# Tuning a helical minibinder against an SMI1/KNR4 family protein

The target is a Bacteroidota protein of the SMI1/KNR4 (SUKH-1) family.

Target sequence: MVSIEFWGENYYGHPPLSEDIVSKAEEILKVKLPASYITLLKLQNGGYTKGFQFPIEQGIIDMDEIPLEQLYGIVLDPSIKSSQNILDSNYLIEEWGLPPDQVLISGNGHWWITLDYRSGKDPKVSFLDMDLNVELVLSETFSDFIERLVPDSSFAGQDFT

Its binding site consists mostly of loops, mixing aromatic and acidic side chains. The binder is a two-helix protein of 63 residues.

Starting binder sequence: DIYEIIEEVTKIKMKVFKTLKKLRKMYENGIDPEITGKAIEIVSEIFEFLKKLLRFLHRKANQ

The predicted pose of the binder on its target:
């Protein structure tokens, strides 16, 4: 998936990602962030996407797909008031009663997509839905998660190539 | 601007979700179960509509 096709608007005006920002974020969160996530943020440090769905097997939960309308970036500057910042993860975990060892990379206030560090230093990608009380591992890596995304344009009656 | 509308509807949806959780807790604790049960039904329908509205707004933002 190429940068032009993935990223929509950087609505909150996040500054470009730097190695210093990554290093400080990893220190604050006490994790190693996936290289594939960092590569994607180097193209744009979070924001809205072009609109994607992550397909899930029918019958697992009451959804056939999970939307990815935004992907959180990394913002150290406290003057930037953004809701798309992974550095809010610990606050949101406490606020919403999420399981520990998560880095929240997308969500909508009742469900979240996370980098899930509960099983080790190399995170899985998990879906956590507080309304349904559901936890579901979507993929073993962030790279696989991104590769399996399907564009929303499949709804638009199509004819796009 | 459509992103401003998306942000405001998202905030409303989050407040509705928090209210729904409080109502469910009240109902589980037996607090006025006829009224709290009805409120859960109504607020749940509002929550489901707001999810659909956000989906629609995001699709419009991608056009």
């Amino acid at each position: 998936m190429v940068s032009i096709e993935f990223w929509g608007e950087n609505y909150y005006g996040h500054p470009p990602l730097s190695e210093d920002i990554v290093s400080k974020a990893e220190e604050i969160l006490k994790v190693k962030l996936p290289a594939s996530y960092i590569t994607l943020l180097k193209l744009q440090n979070g924001g809205y996407t072009k609109g994607f769905q992550f397909p899930i097997e029918q019958g697992i939960i009451d959804m056939d797909e999970i939307p990815l309308e935004q992907l959180y970036g990394i913002v150290l500057d406290p003057s930037i008031k953004s809701s798309q910042n992974i550095l809010d993860s610990n606050y949101l975990i406490e606020e919403w009663g999420l399981p520990p060892d998560q880095v929240l990379i997308s969500g909508n206030g009742h469900w979240w997509i996370t980098l899930d560090y509960r099983s080790g230093k190399d995170p899985k990608v998990s879906f956590l839905d507080m309304d349904l009380n559901v936890e579901l591992v979507l993929s073993e890596t962030f790279s696989d998660f991104i590769e399996r995304l399907v564009p929303d344009s499949s709804f638009a009656g199509q004819d796009f190539t | 601007d459509i992103y401003e509308i998306i942000e405001e509807v998202t905030k409303i949806k989050m407040k509705v979700f928090k209210t729904l959780k409080k109502l469910r807790k009240m109902y589980e604790n037996g607090i006025d179960p006829e009224i709290t049960g009805k409120a859960i039904e109504i607020v749940s329908e509002i929550f489901e509509f707001l999810k659909k509205l956000l989906r629609f707004l995001h699709r419009k933002a991608n056009q």

At the outset, the binder's first helix runs from the target's Tyr11, Tyr12 and Tyr48 to its Trp96, His110 and Asp131. The second helix runs back toward the target's Glu69 and Lys50.

All structures and binding outcomes here are computer predictions, not measurements. Each mutant is made by changing the running best binder, initially the starting design, and is compared with it.

## Glutamine in place of Met14, glutamate in place of Lys25

On the first helix, Met14 rests against the target's Gly109, while Lys25 has no steady partner. Predicted binding is essentially unchanged, and neither mutation is kept. Gln14 still meets Gly109, suggesting that a polar side chain of similar length can fill this space.

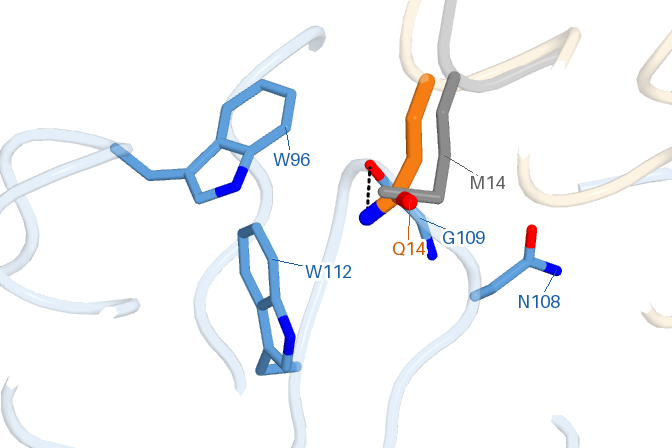
Glutamine (orange) in place of Met14 (gray), with the target's Trp96, Asn108, Gly109 and Trp112 in blue. Throughout, dashed lines are the polar contacts of just the one model drawn; the text counts only contacts that most of the models share.

## Tyrosine in place of Met14, aspartate in place of Phe17

One turn beyond Met14 and its contact with the target's Gly109, Phe17 nestles among the target's Trp96, His110, Met130 and Asp131. This mutant is expected to be a much weaker binder. It cannot be placed reliably on the target. Aspartate probably suits a partly hydrophobic, already acidic patch poorly, though the bulky tyrosine may contribute.

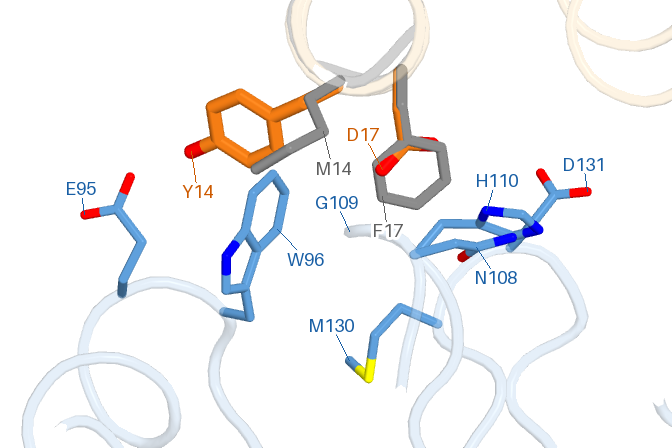
Tyr14 and Asp17 overlaid on the earlier pose, near the target's Trp96, Gly109, His110 and Asp131.

## Glutamate in place of Lys25, leucine in place of Phe47

Lys25 makes no lasting target contact, whereas Phe47, on the second helix, leans on the target's His110 and Asp131. The prediction is a stronger binder, which becomes the running best.

Leu47 only grazes Asp131, but the binder's Met14 and Lys21 now reach the target's Trp96. The smaller leucine may let the first helix settle closer, although its effect is not separated from that of Glu25.

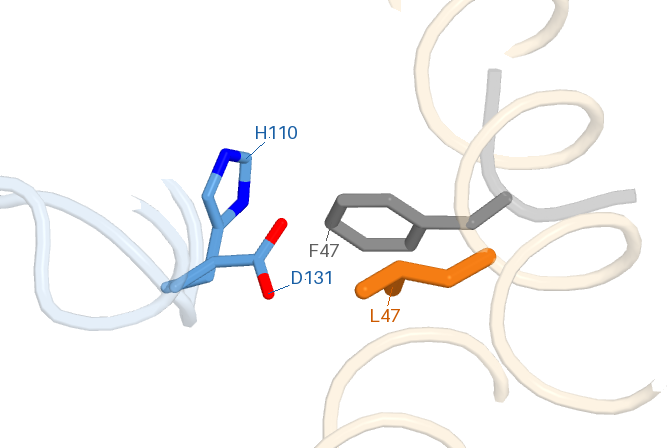
Leucine in place of Phe47, beside the target's His110 and Asp131.

## Histidine in place of Tyr3, tryptophan in place of His58

Tyr3, early in the first helix, lies against the target's Glu9, Tyr11 and Tyr48. His58, late in the second, meets the target's Tyr48 and Glu69. Much weaker binding is expected, and no dependable arrangement emerges. Histidine may cover the tyrosines too sparsely, or tryptophan may crowd this end of the interface.

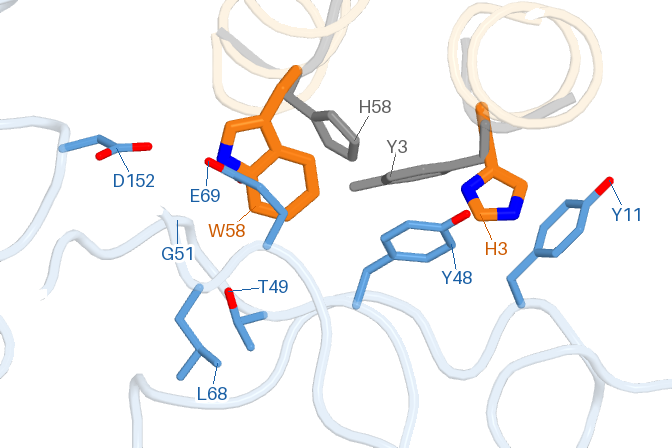
His3 and Trp58 overlaid on the earlier pose, near the target's Tyr11, Tyr48 and Glu69.

## Histidine in place of both Phe17 and Leu47

Phe17 occupies the patch around the target's Trp96 and Met130, while Leu47 skims the target's Asp131. The double histidine mutant is expected to bind far more weakly. Its placement is uncertain, but a smaller, more polar ring plausibly fails to reproduce phenylalanine's hydrophobic packing.

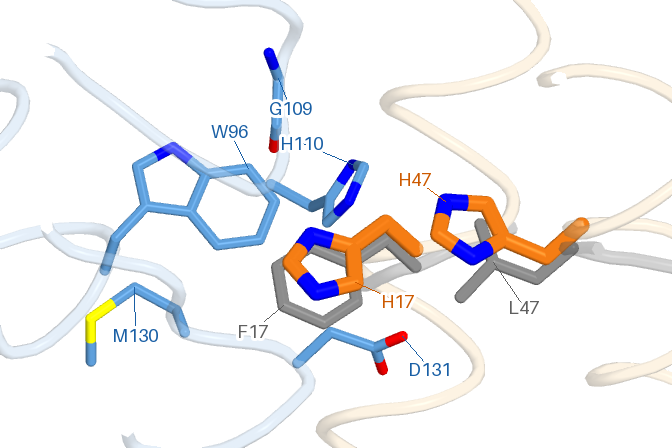
Histidines in place of Phe17 and Leu47, with the target's Trp96, His110, Met130 and Asp131.

## Serine in place of Leu20, alanine in place of Leu47

These leucines, one on each helix, only brush the target's Asp131. A much weaker binder is predicted. Neither replacement holds a target contact. Elsewhere, despite some gains, Phe17 loses the target's Met130 and Lys21 loses its Trp96. The leucines may therefore matter as supports for their neighbors.

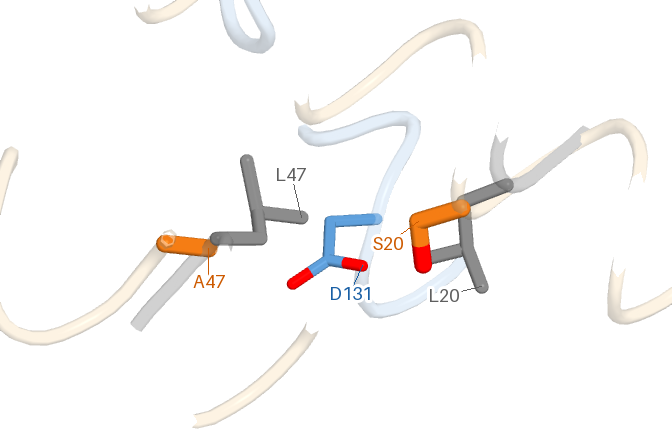
Serine in place of Leu20 and alanine in place of Leu47, near the target's Asp131.

## Alanine in place of Ile6, lysine in place of Phe17

Ile6 lightly touches the target's Tyr48, and Phe17 sits against its Trp96, His110, Met130 and Asp131. Expected binding falls sharply, with no trustworthy bound structure. Three different polar replacements for Phe17 have now fared badly, suggesting a need for its hydrophobic ring, although each comes with a second mutation.

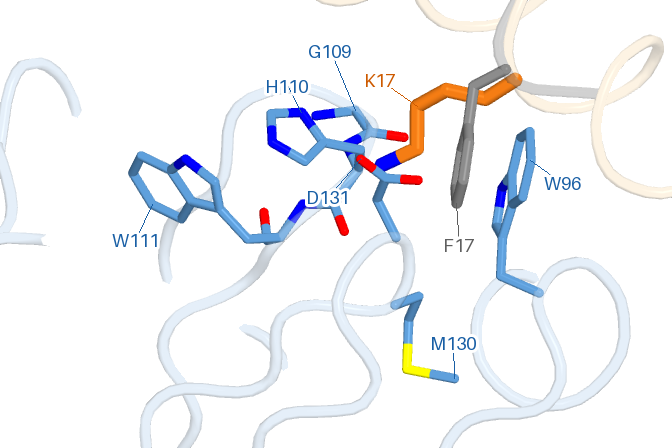
Lysine in place of Phe17, overlaid on the earlier pose among the target's Trp96, His110, Met130 and Asp131.

## Phenylalanine in place of Tyr3, arginine in place of Lys18

Tyr3 contacts the target's Glu9, Tyr11 and Tyr48. Lys18, midway along the first helix, forms a salt bridge with the target's Glu95 and lies against its Trp96. The mutant is expected to bind about equally well, so the running best stands. Both replacements preserve those contacts, which suggests that the Tyr3 hydroxyl is dispensable.

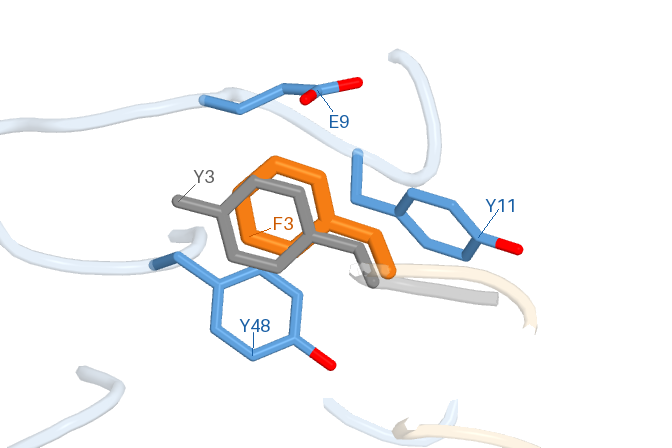
Phenylalanine in place of Tyr3, with the target's Glu9, Tyr11 and Tyr48.

## Aspartate in place of Tyr3, serine in place of Asn62

Tyr3 covers the target's Glu9, Tyr11 and Tyr48, while Asn62, near the binder's C-terminus, hydrogen-bonds to the target's Glu69 and Asp152. This pair is expected to give a far weaker binder. No convincing docking results. Aspartate removes a ring and could repel Glu9, and serine may be too short for asparagine's bonds.

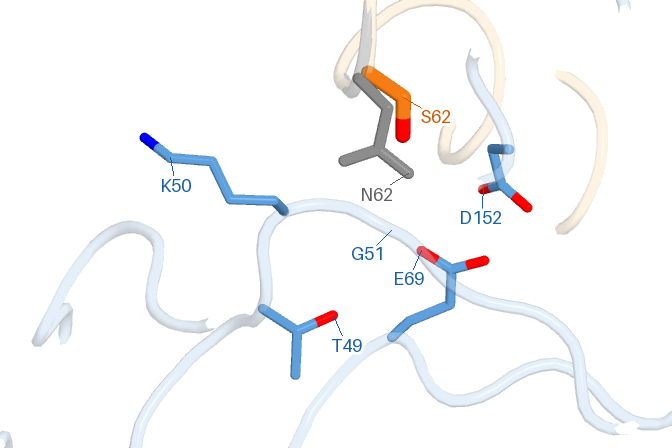
Serine in place of Asn62, overlaid on the earlier pose near the target's Lys50, Glu69 and Asp152.

## Aspartate in place of Glu7, methionine in place of Lys21

On the first helix, Glu7 hydrogen-bonds to the target's Tyr11 and Tyr12 and rests against the latter. Lys21 touches the target's Trp96. The mutant is expected to be a stronger binder, and both mutations carry forward.

Asp7 keeps the Tyr12 contacts but gives up Tyr11, and Met21 stays on Trp96. Uncharged, flexible methionine may suit the indole ring better, or the shorter acid may fit more comfortably.

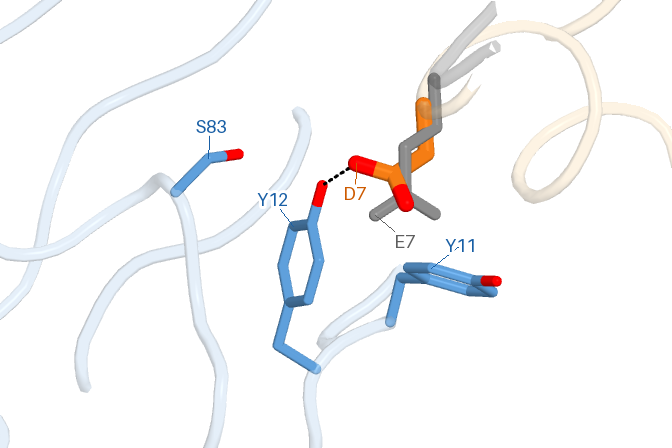
Aspartate in place of Glu7, with the target's Tyr11, Tyr12 and Ser83.

## Tyrosine in place of Lys13, arginine in place of Lys18

Lys13 reaches from the first helix to a target loop, hydrogen-bonding to His110 and the Asn108 backbone. Lys18 touches the target's Trp96 and holds its Glu95 through both side chain and backbone. Predicted binding is much weaker, and the binder's position is unresolved. Since Arg18 was tolerated earlier, suspicion falls on tyrosine, which cannot mimic lysine's slender, charged tip.

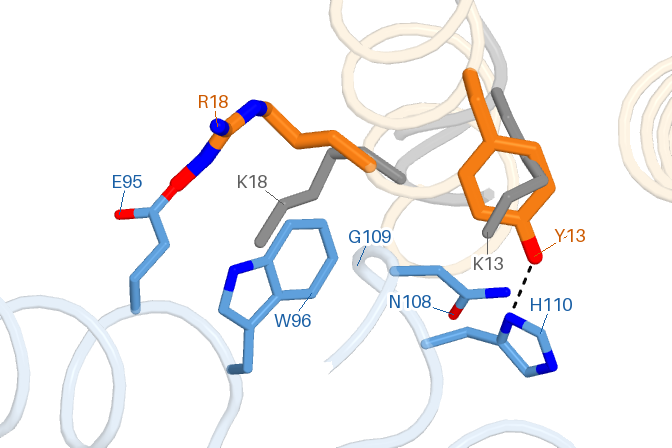
Tyrosine in place of Lys13 and arginine in place of Lys18, near the target's Glu95, Trp96, Asn108 and His110.

## Arginine in place of Lys18, phenylalanine in place of Glu48

Lys18 engages the target's Glu95 and Trp96, while Glu48, on the binder's second helix, sits near the like charge of the target's Asp131. The expectation is a weaker binder. Arg18 keeps the salt bridge and Trp96 but loses the backbone bond and packing with Glu95, and Phe48 finds no steady partner. Any relief of repulsion seems to be outweighed.

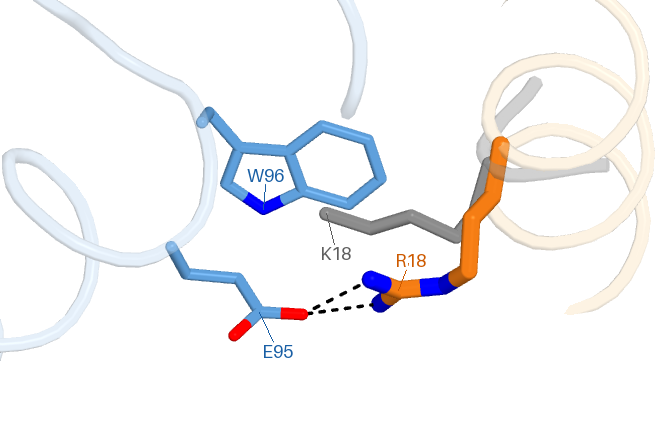
Arginine in place of Lys18, beside the target's Glu95 and Trp96.

## Arginine in place of both Lys13 and Lys18

Lys13 holds the target's Asn108 and His110, and Lys18 its Glu95 and Trp96. This mutant is expected to bind much more weakly. Arg18 again loses its backbone bond and packing with Glu95, yet Arg13 retains lysine's contacts, and the binder's Arg55 gains salt bridges. The contacts do not explain so large a drop; arginine's broader tip may fit the loop poorly.

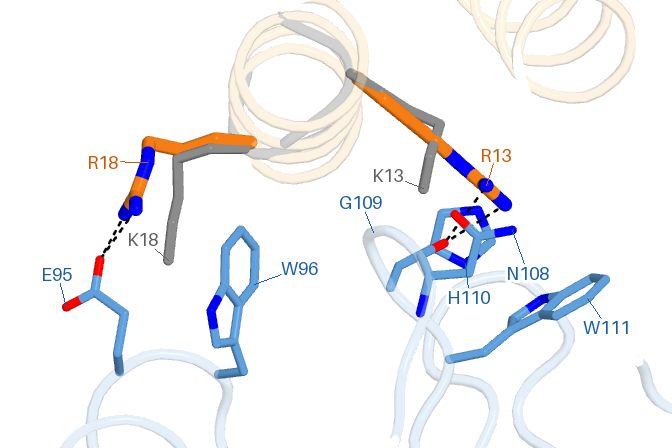
Arginines in place of Lys13 and Lys18, with the target's Glu95, Trp96, Asn108 and His110.

## Glutamine in place of Met14, lysine in place of Ile35

Met14 now touches the target's Trp96 and Gly109, while Ile35, on the second helix, has no stable target contact. A stronger binder is expected, and it becomes the running best.

Gln14 keeps only Trp96, and Lys35 stays free. Lys13 engages the target's Asn108 and His110 more fully, and Asn62 bonds to the target's Lys50 backbone, though Asp7 loses some packing. Better seating of Lys13 may explain the gain. Gln14 made no difference when paired with Glu25 earlier, so the changed background or Lys35 may matter.

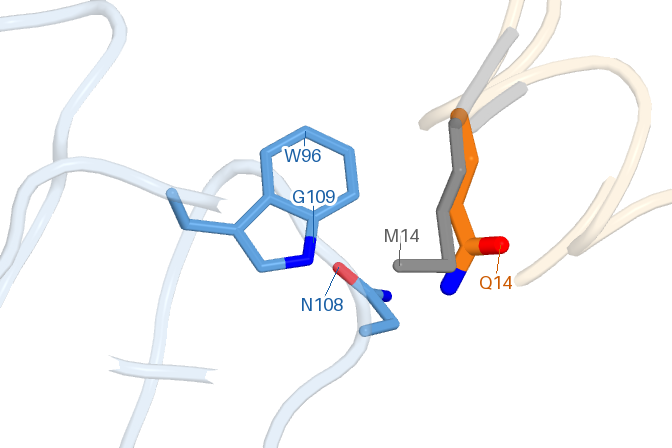
Glutamine in place of Met14, with the target's Trp96, Asn108 and Gly109.

## Glutamate in place of Asp7, valine in place of Pro33

Asp7 hydrogen-bonds to the target's Tyr12, and Pro33 lies at the start of the second helix without a target partner. The mutant is predicted to be a far weaker binder. Glu7 actually adds packing with Tyr12 and a bond to the target's Ser83, so lost contacts are not the explanation. Proline may help set the turn between the helices.

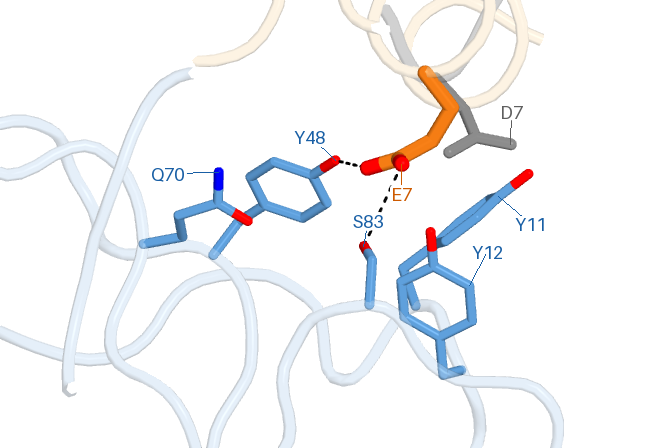
Glutamate in place of Asp7, near the target's Tyr11, Tyr12, Tyr48 and Ser83.

## Glutamate in place of Asp7, isoleucine in place of Thr19

Asp7 has its bond to the target's Tyr12, while Thr19, on the same helix, makes no persistent target contact. Weaker binding is expected. Glu7 rests against Tyr12 without the hydrogen bond. Both returns to glutamate fare worse, with or without that bond, hinting that the shorter side chain fits better, though neither isolates it.

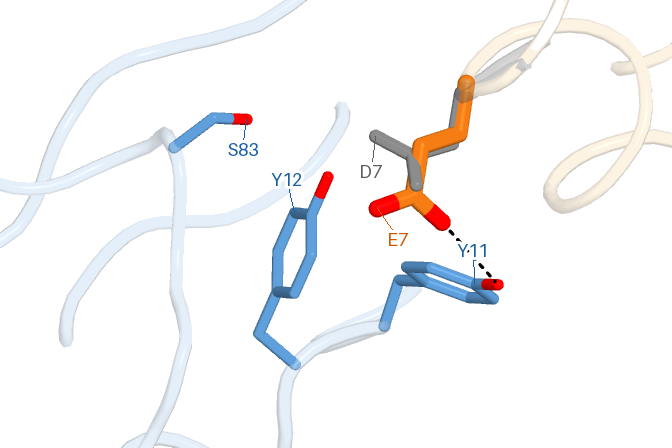
Glutamate in place of Asp7, with the target's Tyr11, Tyr12 and Ser83.

## Methionine in place of both Gln14 and Glu48

Gln14 lies against the target's Trp96, and Glu48 remains close to its Asp131. The result is expected to be a weaker binder. Met14 regains the target's Gly109, but Met48 finds no partner. Lys18 loses packing with the target's Glu95, and Asn62 its bond to the target's Lys50, perhaps reflecting a small shift of the whole binder.

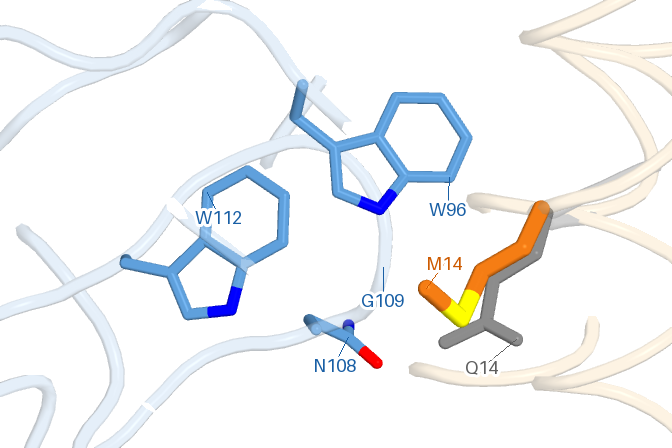
Methionine in place of Gln14, with the target's Trp96, Asn108, Gly109 and Trp112.

## The resulting design

The best design overall is the mutant that introduces Gln14 with Lys35, and it also carries Asp7, Met21, Glu25 and Leu47. It is expected to be a much stronger binder than the starting design, and its interface is modelled with confidence.

Final binder sequence: DIYEIIDEVTKIKQKVFKTLMKLREMYENGIDPEKTGKAIEIVSEILEFLKKLLRFLHRKANQ

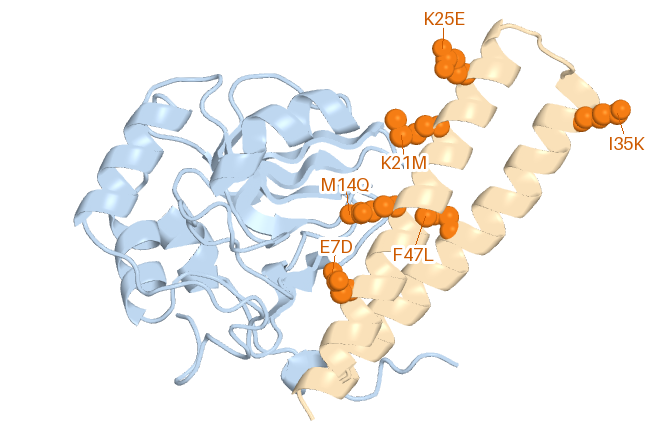
The final complex, with the target pale blue, the binder pale orange and side chains that differ from the start as orange spheres.

## What this target wants from a binder

Because every mutant changes two residues, preferences at single positions are inferences. At the center, the predictions favor a hydrophobic ring at binder position 17, set among the target's Trp96, His110 and Met130. The binder's Gln14, Lys18 and Met21 surround Trp96, with Lys18 also pairing with the target's Glu95. Lysine is favored at position 13, donating hydrogen bonds to the target's Asn108 and His110.

At the target's tyrosine cluster, the predictions favor tyrosine or phenylalanine at binder position 3 and aspartate at 7. On the second helix they favor a medium-sized hydrophobic residue, leucine, at 47, and retain His58 and Asn62 as hydrogen-bonding partners. The binder's Arg24, Lys51 and Arg55 complement the target's acids, although no mutant tests them.

The predictions argue against polar or charged residues at binder position 17, histidine or aspartate at 3, bulkier residues at 13 or 58, and shrinking Leu20 and Leu47 together. Hydrophobic replacements for Glu48 bring no evident benefit, and Pro33 seems worth keeping even without a target contact.